# Redesigning a minibinder for a fungal H protein

Our target is glycine cleavage system H protein from Penicillium malachiteum: MASVARAFRPIASRALAQQPVAPIYRATPAFRFPRGTRSFSQSPLAQLKKYTESHEWIELAEGGKTAKIGITDYAAKSLGDVVFVELPEEGLEISAGEPVGAVESVKSASDVLSPVAGTVIRGNAVLEDNAKTINSSPEAEGWIAEIEVSDAAEIDALLDEAAYLETIDGEH

Our starting binder has 69 residues: QSYRQRMRKLMLEFVRVVREVRRAYGDRFTPEVVEAYIRDYYRNSSEAKVPLSDEELTEIAREVYEMFQ

Modelled complex:
């Protein structure tokens, strides 16, 4: 009983991982959602996020050519109140690990590093007027850059959500 | 560089200056202090200068001050 309650509330919800650590019923979350069920997680419209150890996420769009990049909920919480976002210029060519933007908070700043190589299509113009979108929705509406990916295979090598959550689980 | 890009770069520098001012001034962090530091930075900056009137600088200083509230 206690383990089920902890599976729903604990670190996983704080780490934005819905169920990989605390999933659902008696075993790991994957077992409560058999792969044979509908296409909720694997539909043609769904994209899997990948993560970096430097706390960026990337999500490949339908069509496999473009991707959005942002910072994780963990990173946004660590920064605190965001006051300004430095967005990339359109057409900037970037390599994996190069800055594509920056997030400035009341107390500190962090570069946003591109997880993979590509060419910037645009920054998220919403953040010019509403920088706190990073705090409220870092992994959805708070995306920072959209890029044309040079080689989508690079995304496959990045951390999945479960692996990312393990990297931040030990941070103290 | 377009005017918009130069202006955003300038705004970033103002934000960085004001964050340090906030840290240094604590309870003495006021709109008047912020405006003084922003005007000093603008006057002494030689890079990618964007023409701004006194009225625009006052408005910008207030906006940046409010960002830190």

The site centres on the target's strand from V83 to E86 and its neighbouring stretch from E104 to S108, with E89 and E128 nearby. Binder helix 1 lies across this greasy, acidic surface, and the end of helix 3 reaches target V83 and V106. All structures and binding effects here are computed estimates that await experimental confirmation.

Each candidate is compared with the parent sequence, the best design so far. Replacements are always in the binder.

## E13M, V17L, D40W and A48M

We begin in helices 1 and 2, at positions with no steady target contact. The predicted binding outlook is negative. The pose shifts, yet the new hydrophobic side chains find no lasting partner, so contacts don't explain the decline. We keep the parent.

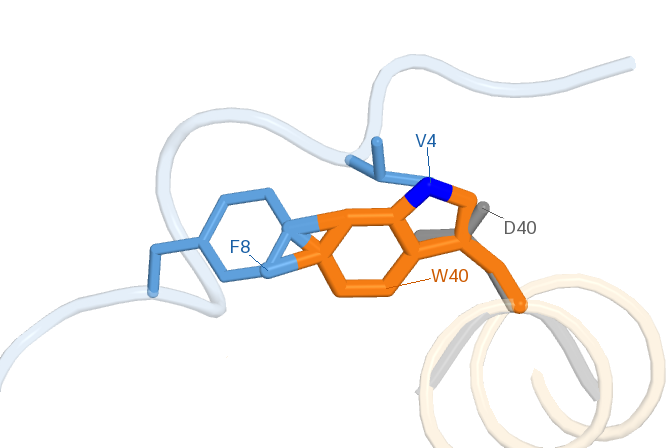
D40W is shown with target V4 and F8, with the old side chain gray, the new one orange and target residues blue. Throughout, dashed lines are the polar contacts of just the one model drawn; some don't hold up in repeat predictions, and the text doesn't count them.

## K9R

K9, in helix 1, has no regular partner on the target. The computed binding call for K9R is a loss. The candidate has no reliable pose, and with the charge preserved, the reason is unclear. We discard it.

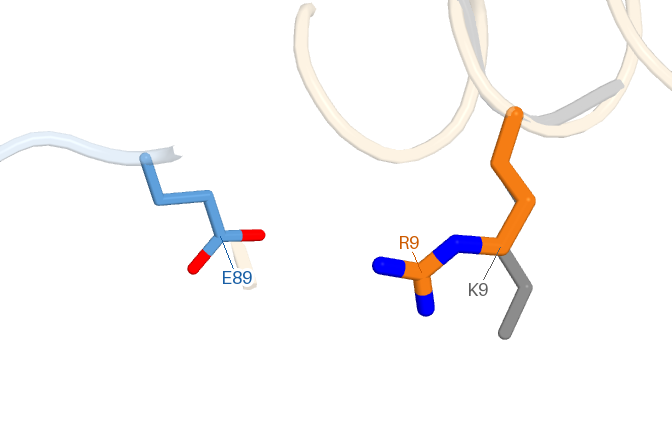
K9R is shown with target E89.

## Q1N, R19Y and F68L

Q1, at the binder's tip, grazes target E89, while F68 in helix 3 rests on V83 and V106. R19, in helix 1, forms a salt bridge with target E104, hydrogen-bonds to the S105 backbone and lies along V106 to S108. Note that these replacements are expected to weaken the complex greatly. No convincing pose emerges, and we drop them. Losing arginine's charge is a plausible cause, though the effects are mixed together.

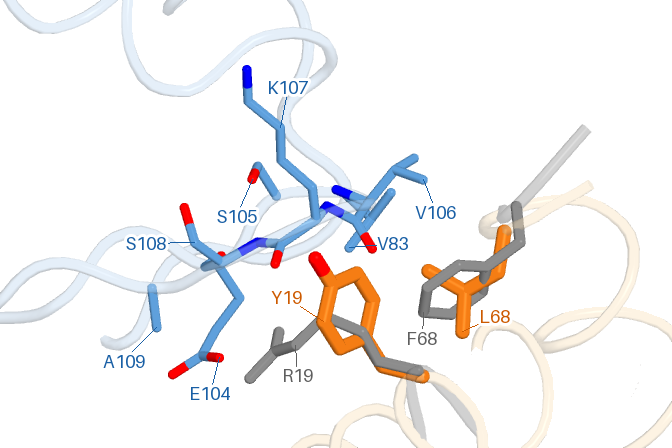
R19Y and F68L are shown with target V83 and E104 to A109.

## R19V

Now R19 changes alone, with the same ties to target E104 through S108 at stake. Basically, R19V pushes predicted binding sharply downward. The candidate cannot be placed confidently, probably because valine has neither the charge nor the reach to hold that loop. R19 stays.

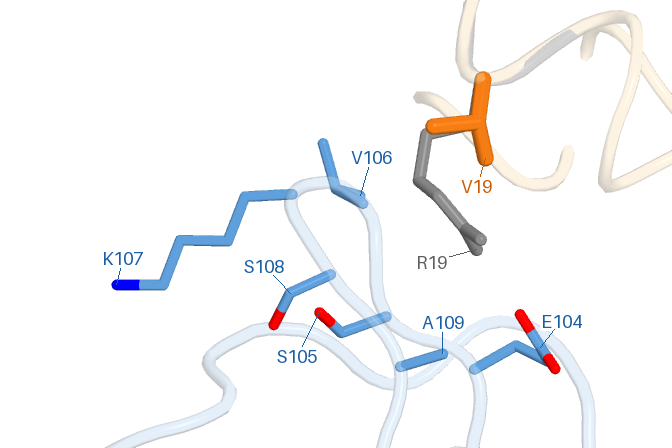
R19V is shown with target E104 to A109.

## R8M, K9R and K49R

R8, in helix 1, leans on target F84, hydrogen-bonds to the V85 backbone and forms a salt bridge with E128. K9 and helix 2's K49 have no stable contacts. Under this variant, the modelled interaction is strongly favoured, and it becomes our parent sequence.

In a different pose, M8 nestles against target F84, E86 and L87, binder R9 pairs with E86, and R49 remains unengaged. Flexible, nonpolar methionine may suit this patch better than a charged group. K9R fared worse alone, so its effect may depend on its neighbours, but we cannot apportion the credit.

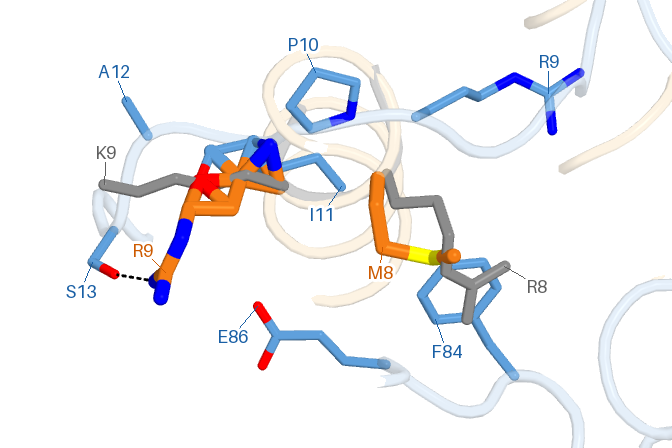
R8M and K9R are shown with target R9 to S13, F84 and E86.

## M8R, E20F and S45D

M8 sits against target F84, E86 and L87, while E20 in helix 1 and S45 in helix 2 make no lasting contact. The predicted outlook is strongly negative, so the parent stands. In another pose, R8 returns to target F84, V85 and E128 without its salt bridge, F20 meets I11, and D45 finds no partner. This fits a preference for methionine at position 8, without isolating it.

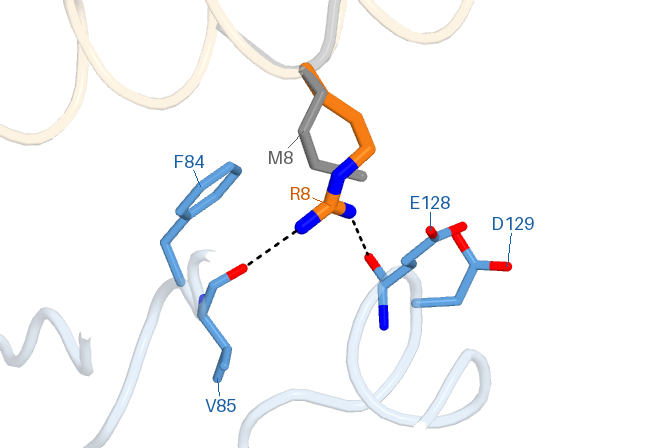
M8R is shown with target F84, V85, E128 and D129.

## S45Y, E59D, I60D and E63D

S45 and helix 3's I60 have no steady target contact, while E59 and E63 just brush target A5 and R9, respectively. The computed call is a large loss, with no dependable pose, and we move on without them. Aspartate is poor at forming helices, so repeating it may unsettle helix 3.

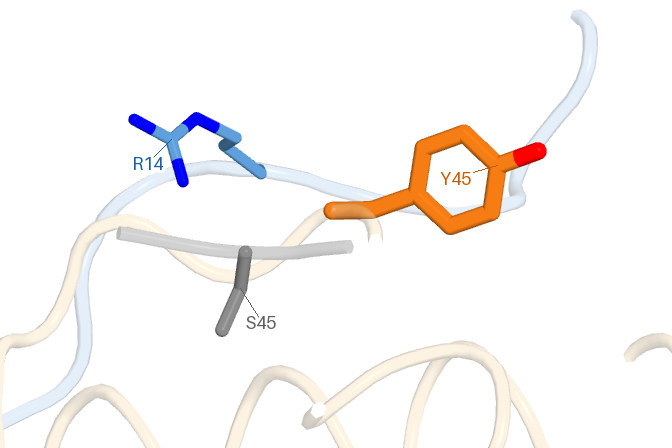
S45Y is shown with target R14.

## M11F, R16K and S46K

In helix 1, M11 touches target I11 and F84, and R16 forms a salt bridge with E104. S46, in helix 2, has no partner. We expect this set to weaken the complex substantially, and leave it behind. Its pose is uncertain. A rigid ring may crowd F84, or lysine may reproduce arginine's bonding geometry poorly.

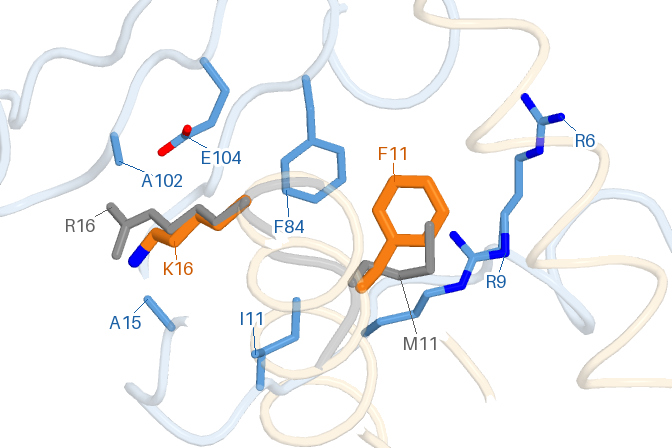
R16K and M11F are shown with target residues including I11, F84 and E104.

## R4Q, L10Y, L12F and M67E

In helix 1, R4 pairs with target E128, L10 has no steady contact, and L12 covers F84, E86 and E104. M67, in helix 3, skims V83 and F84. These replacements push predicted binding far downward and are rejected. No trustworthy pose appears. A lost salt bridge, extra bulk at position 12 and a charge beside hydrophobic residues are all possible causes.

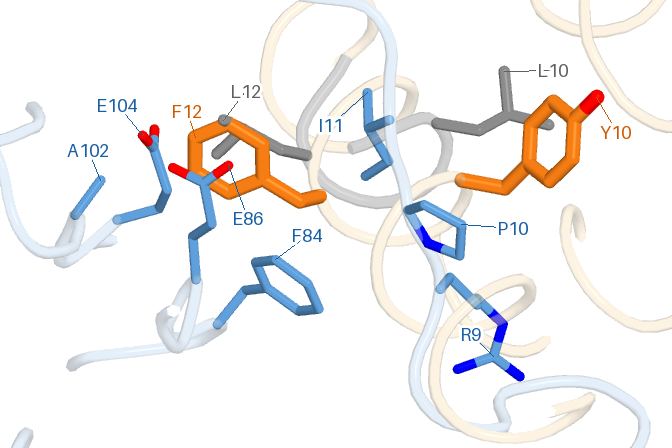
L12F and L10Y are shown with target residues including F84, E86 and E104.

## Y37L, Y41F and E63M

The tyrosines, both in helix 2, lack stable target contacts, and E63 only grazes target R9. Under this variant, the modelled interaction is heavily disfavoured, so we retain the parent. The pose is unresolved, and contacts offer little explanation, though the tyrosines might support the binder's own fold.

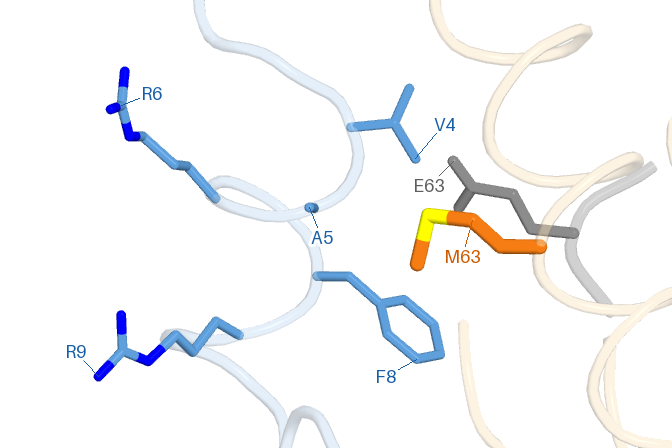
E63M is shown with target V4, A5, R6, F8 and R9.

## M8K, V15I, E20P and S46H

M8 meets target F84, E86 and L87, and V15 in helix 1 meets F84 and E104. E20 and S46 are unengaged. The predicted outlook is very negative, with no settled pose, and nothing carries forward. Lysine puts charge back at position 8, while proline could break helix 1.

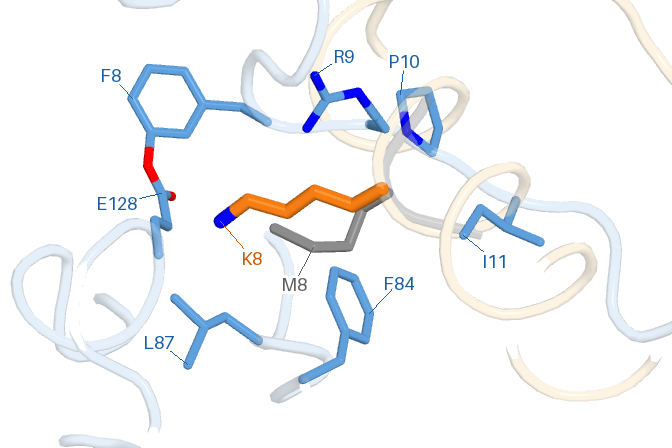
M8K is shown with target residues including F84, L87 and E128.

## L12G

L12 lies against target F84, E86 and E104. The computed call for L12G is a gain, giving us a new parent sequence. Glycine only brushes F84 and E104, and the pose shifts: binder S2 gains a hydrogen bond to target E89, while binder R9 loses its salt bridge with E86. Removing a greasy side chain beside acidic groups may let the helix settle more comfortably, which also fits the poor showing of the L12F candidate.

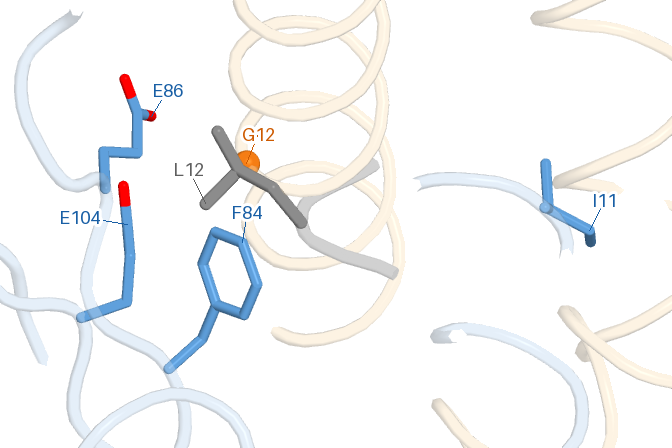
L12G is shown with target I11, F84, E86 and E104.

## Q5Y, R9K, V17L and E55Q

Q5, in helix 1, touches target E89 and hydrogen-bonds to its backbone, while binder R9 barely reaches E86. V17 and helix 3's E55 have no regular partner. Note that this set is expected to strengthen the complex, and it becomes the parent.

As the pose shifts, Y5 lies on target P88 and E89, K9 forms a salt bridge with E86, and binder Q1 meets E89. L17 and Q55 stay unengaged, and binder M7 and M11 leave target F8. An aromatic ring against proline and the restored charge pair may both help, though neither is tested alone.

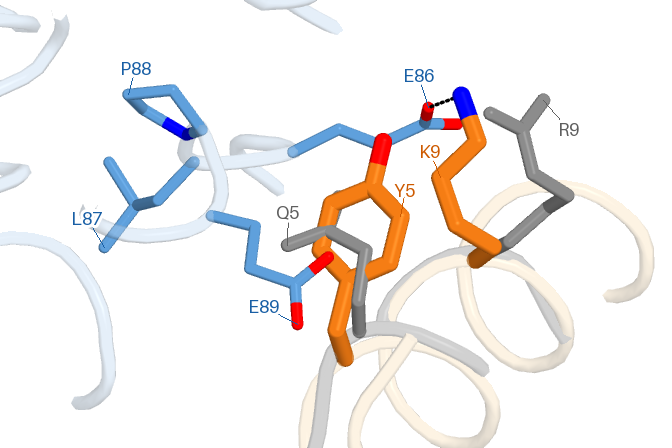
Q5Y and R9K are shown with target E86 to E89.

## R4W, Y5K, K9Y and R19T

Binder R4, K9 and R19 pair with target E128, E86 and E104, respectively, and Y5 covers P88 and E89. Basically, these replacements send predicted binding steeply downward, and we decline them. No credible pose remains, probably because the partners of those glutamates are gone, echoing R19V.

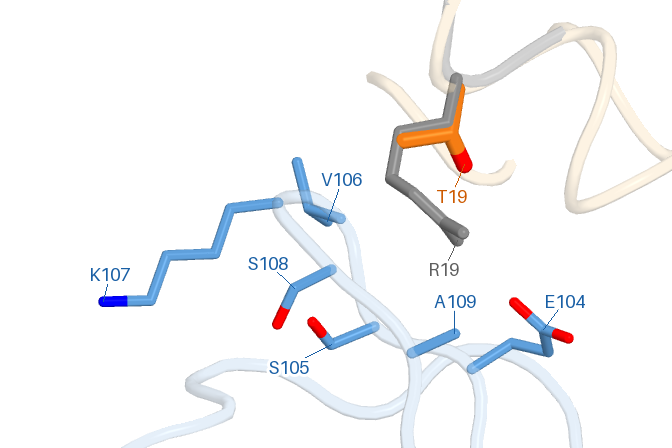
R19T is shown with target E104 to A109.

## E56D, E59W and F68L

In helix 3, E56 touches target V4, E59 has no steady contact, and F68 rests on V106. Under this variant, the modelled interaction is strongly disfavoured, and the parent stays. The pose is unreliable. Leucine may cover V106 less well than phenylalanine, but F68L never appears alone.

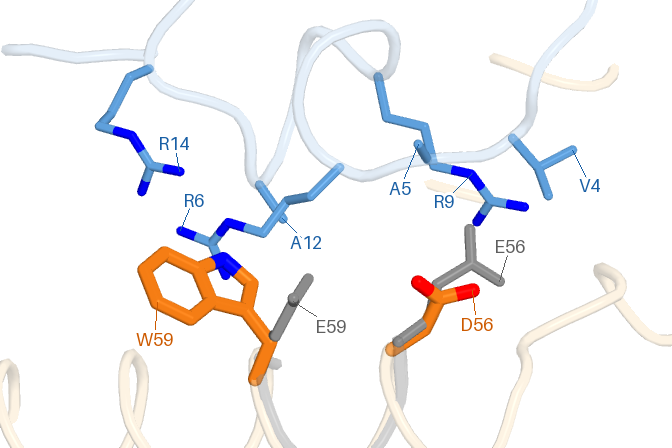
E59W and E56D are shown with target residues including V4, A5 and R6.

## M11Y, V50E, P51E and E56D

M11 contacts target I11 and F84, and E56 contacts V4. V50 and P51, in a binder loop, have no stable partner. The predicted outlook is markedly negative, so we keep the parent. In a shifted pose, Y11 retains F84 but loses I11, D56 leaves V4, and the new glutamates find nothing. As with M11F, a ring may fit less well than methionine, though the loop changes could also matter.

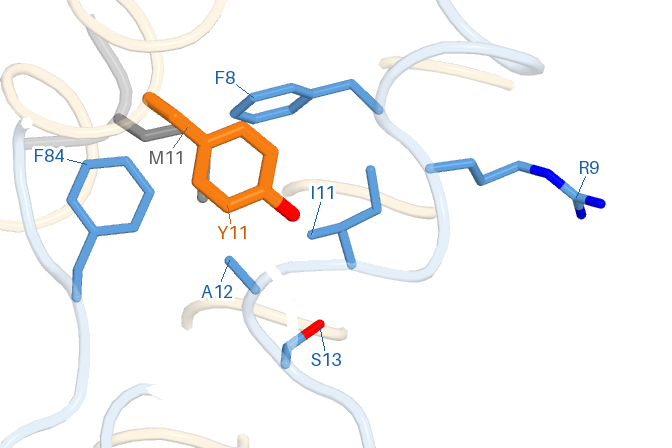
M11Y is shown with target residues including I11 and F84.

## What this target wants

Our best design carries Q5Y, R8M, L12G, V17L, K49R and E55Q, with position 9 back at lysine: QSYRYRMMKLMGEFVRLVREVRRAYGDRFTPEVVEAYIRDYYRNSSEARVPLSDQELTEIAREVYEMFQ

It is predicted to bind far better than the start, with a confidently modelled interface.

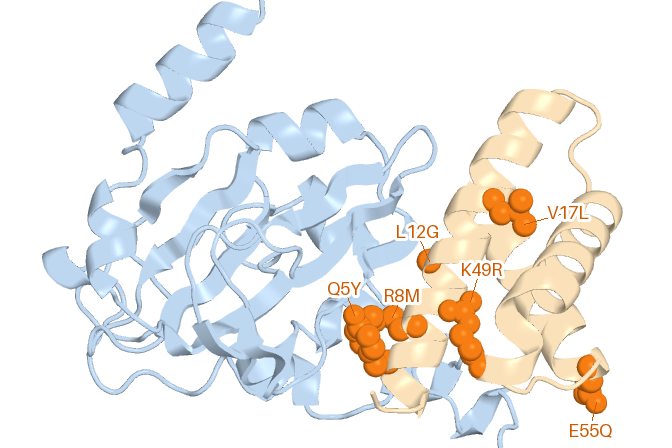
The final complex shows the target in pale blue, the binder in pale orange and the changed side chains as orange spheres.

The predictions favor a helix 1 with a nonpolar centre and positive edges. Binder M8, M11 and V15 cover target F84, glycine leaves room at position 12, and Y5 lies on P88 and E89. Binder R4, K9, R16 and R19 meet target E128, E86 and E104, with R19 also holding the backbone of S105 and S108. From helix 3, M67 and F68 cover target V83 and V106.

The clearest thing to avoid is giving up R19. On weaker evidence from combined replacements, the predictions also discourage charge at position 8, aromatic rings at 11 or 12, a smaller side chain at 68, and proline or repeated aspartates within the helices.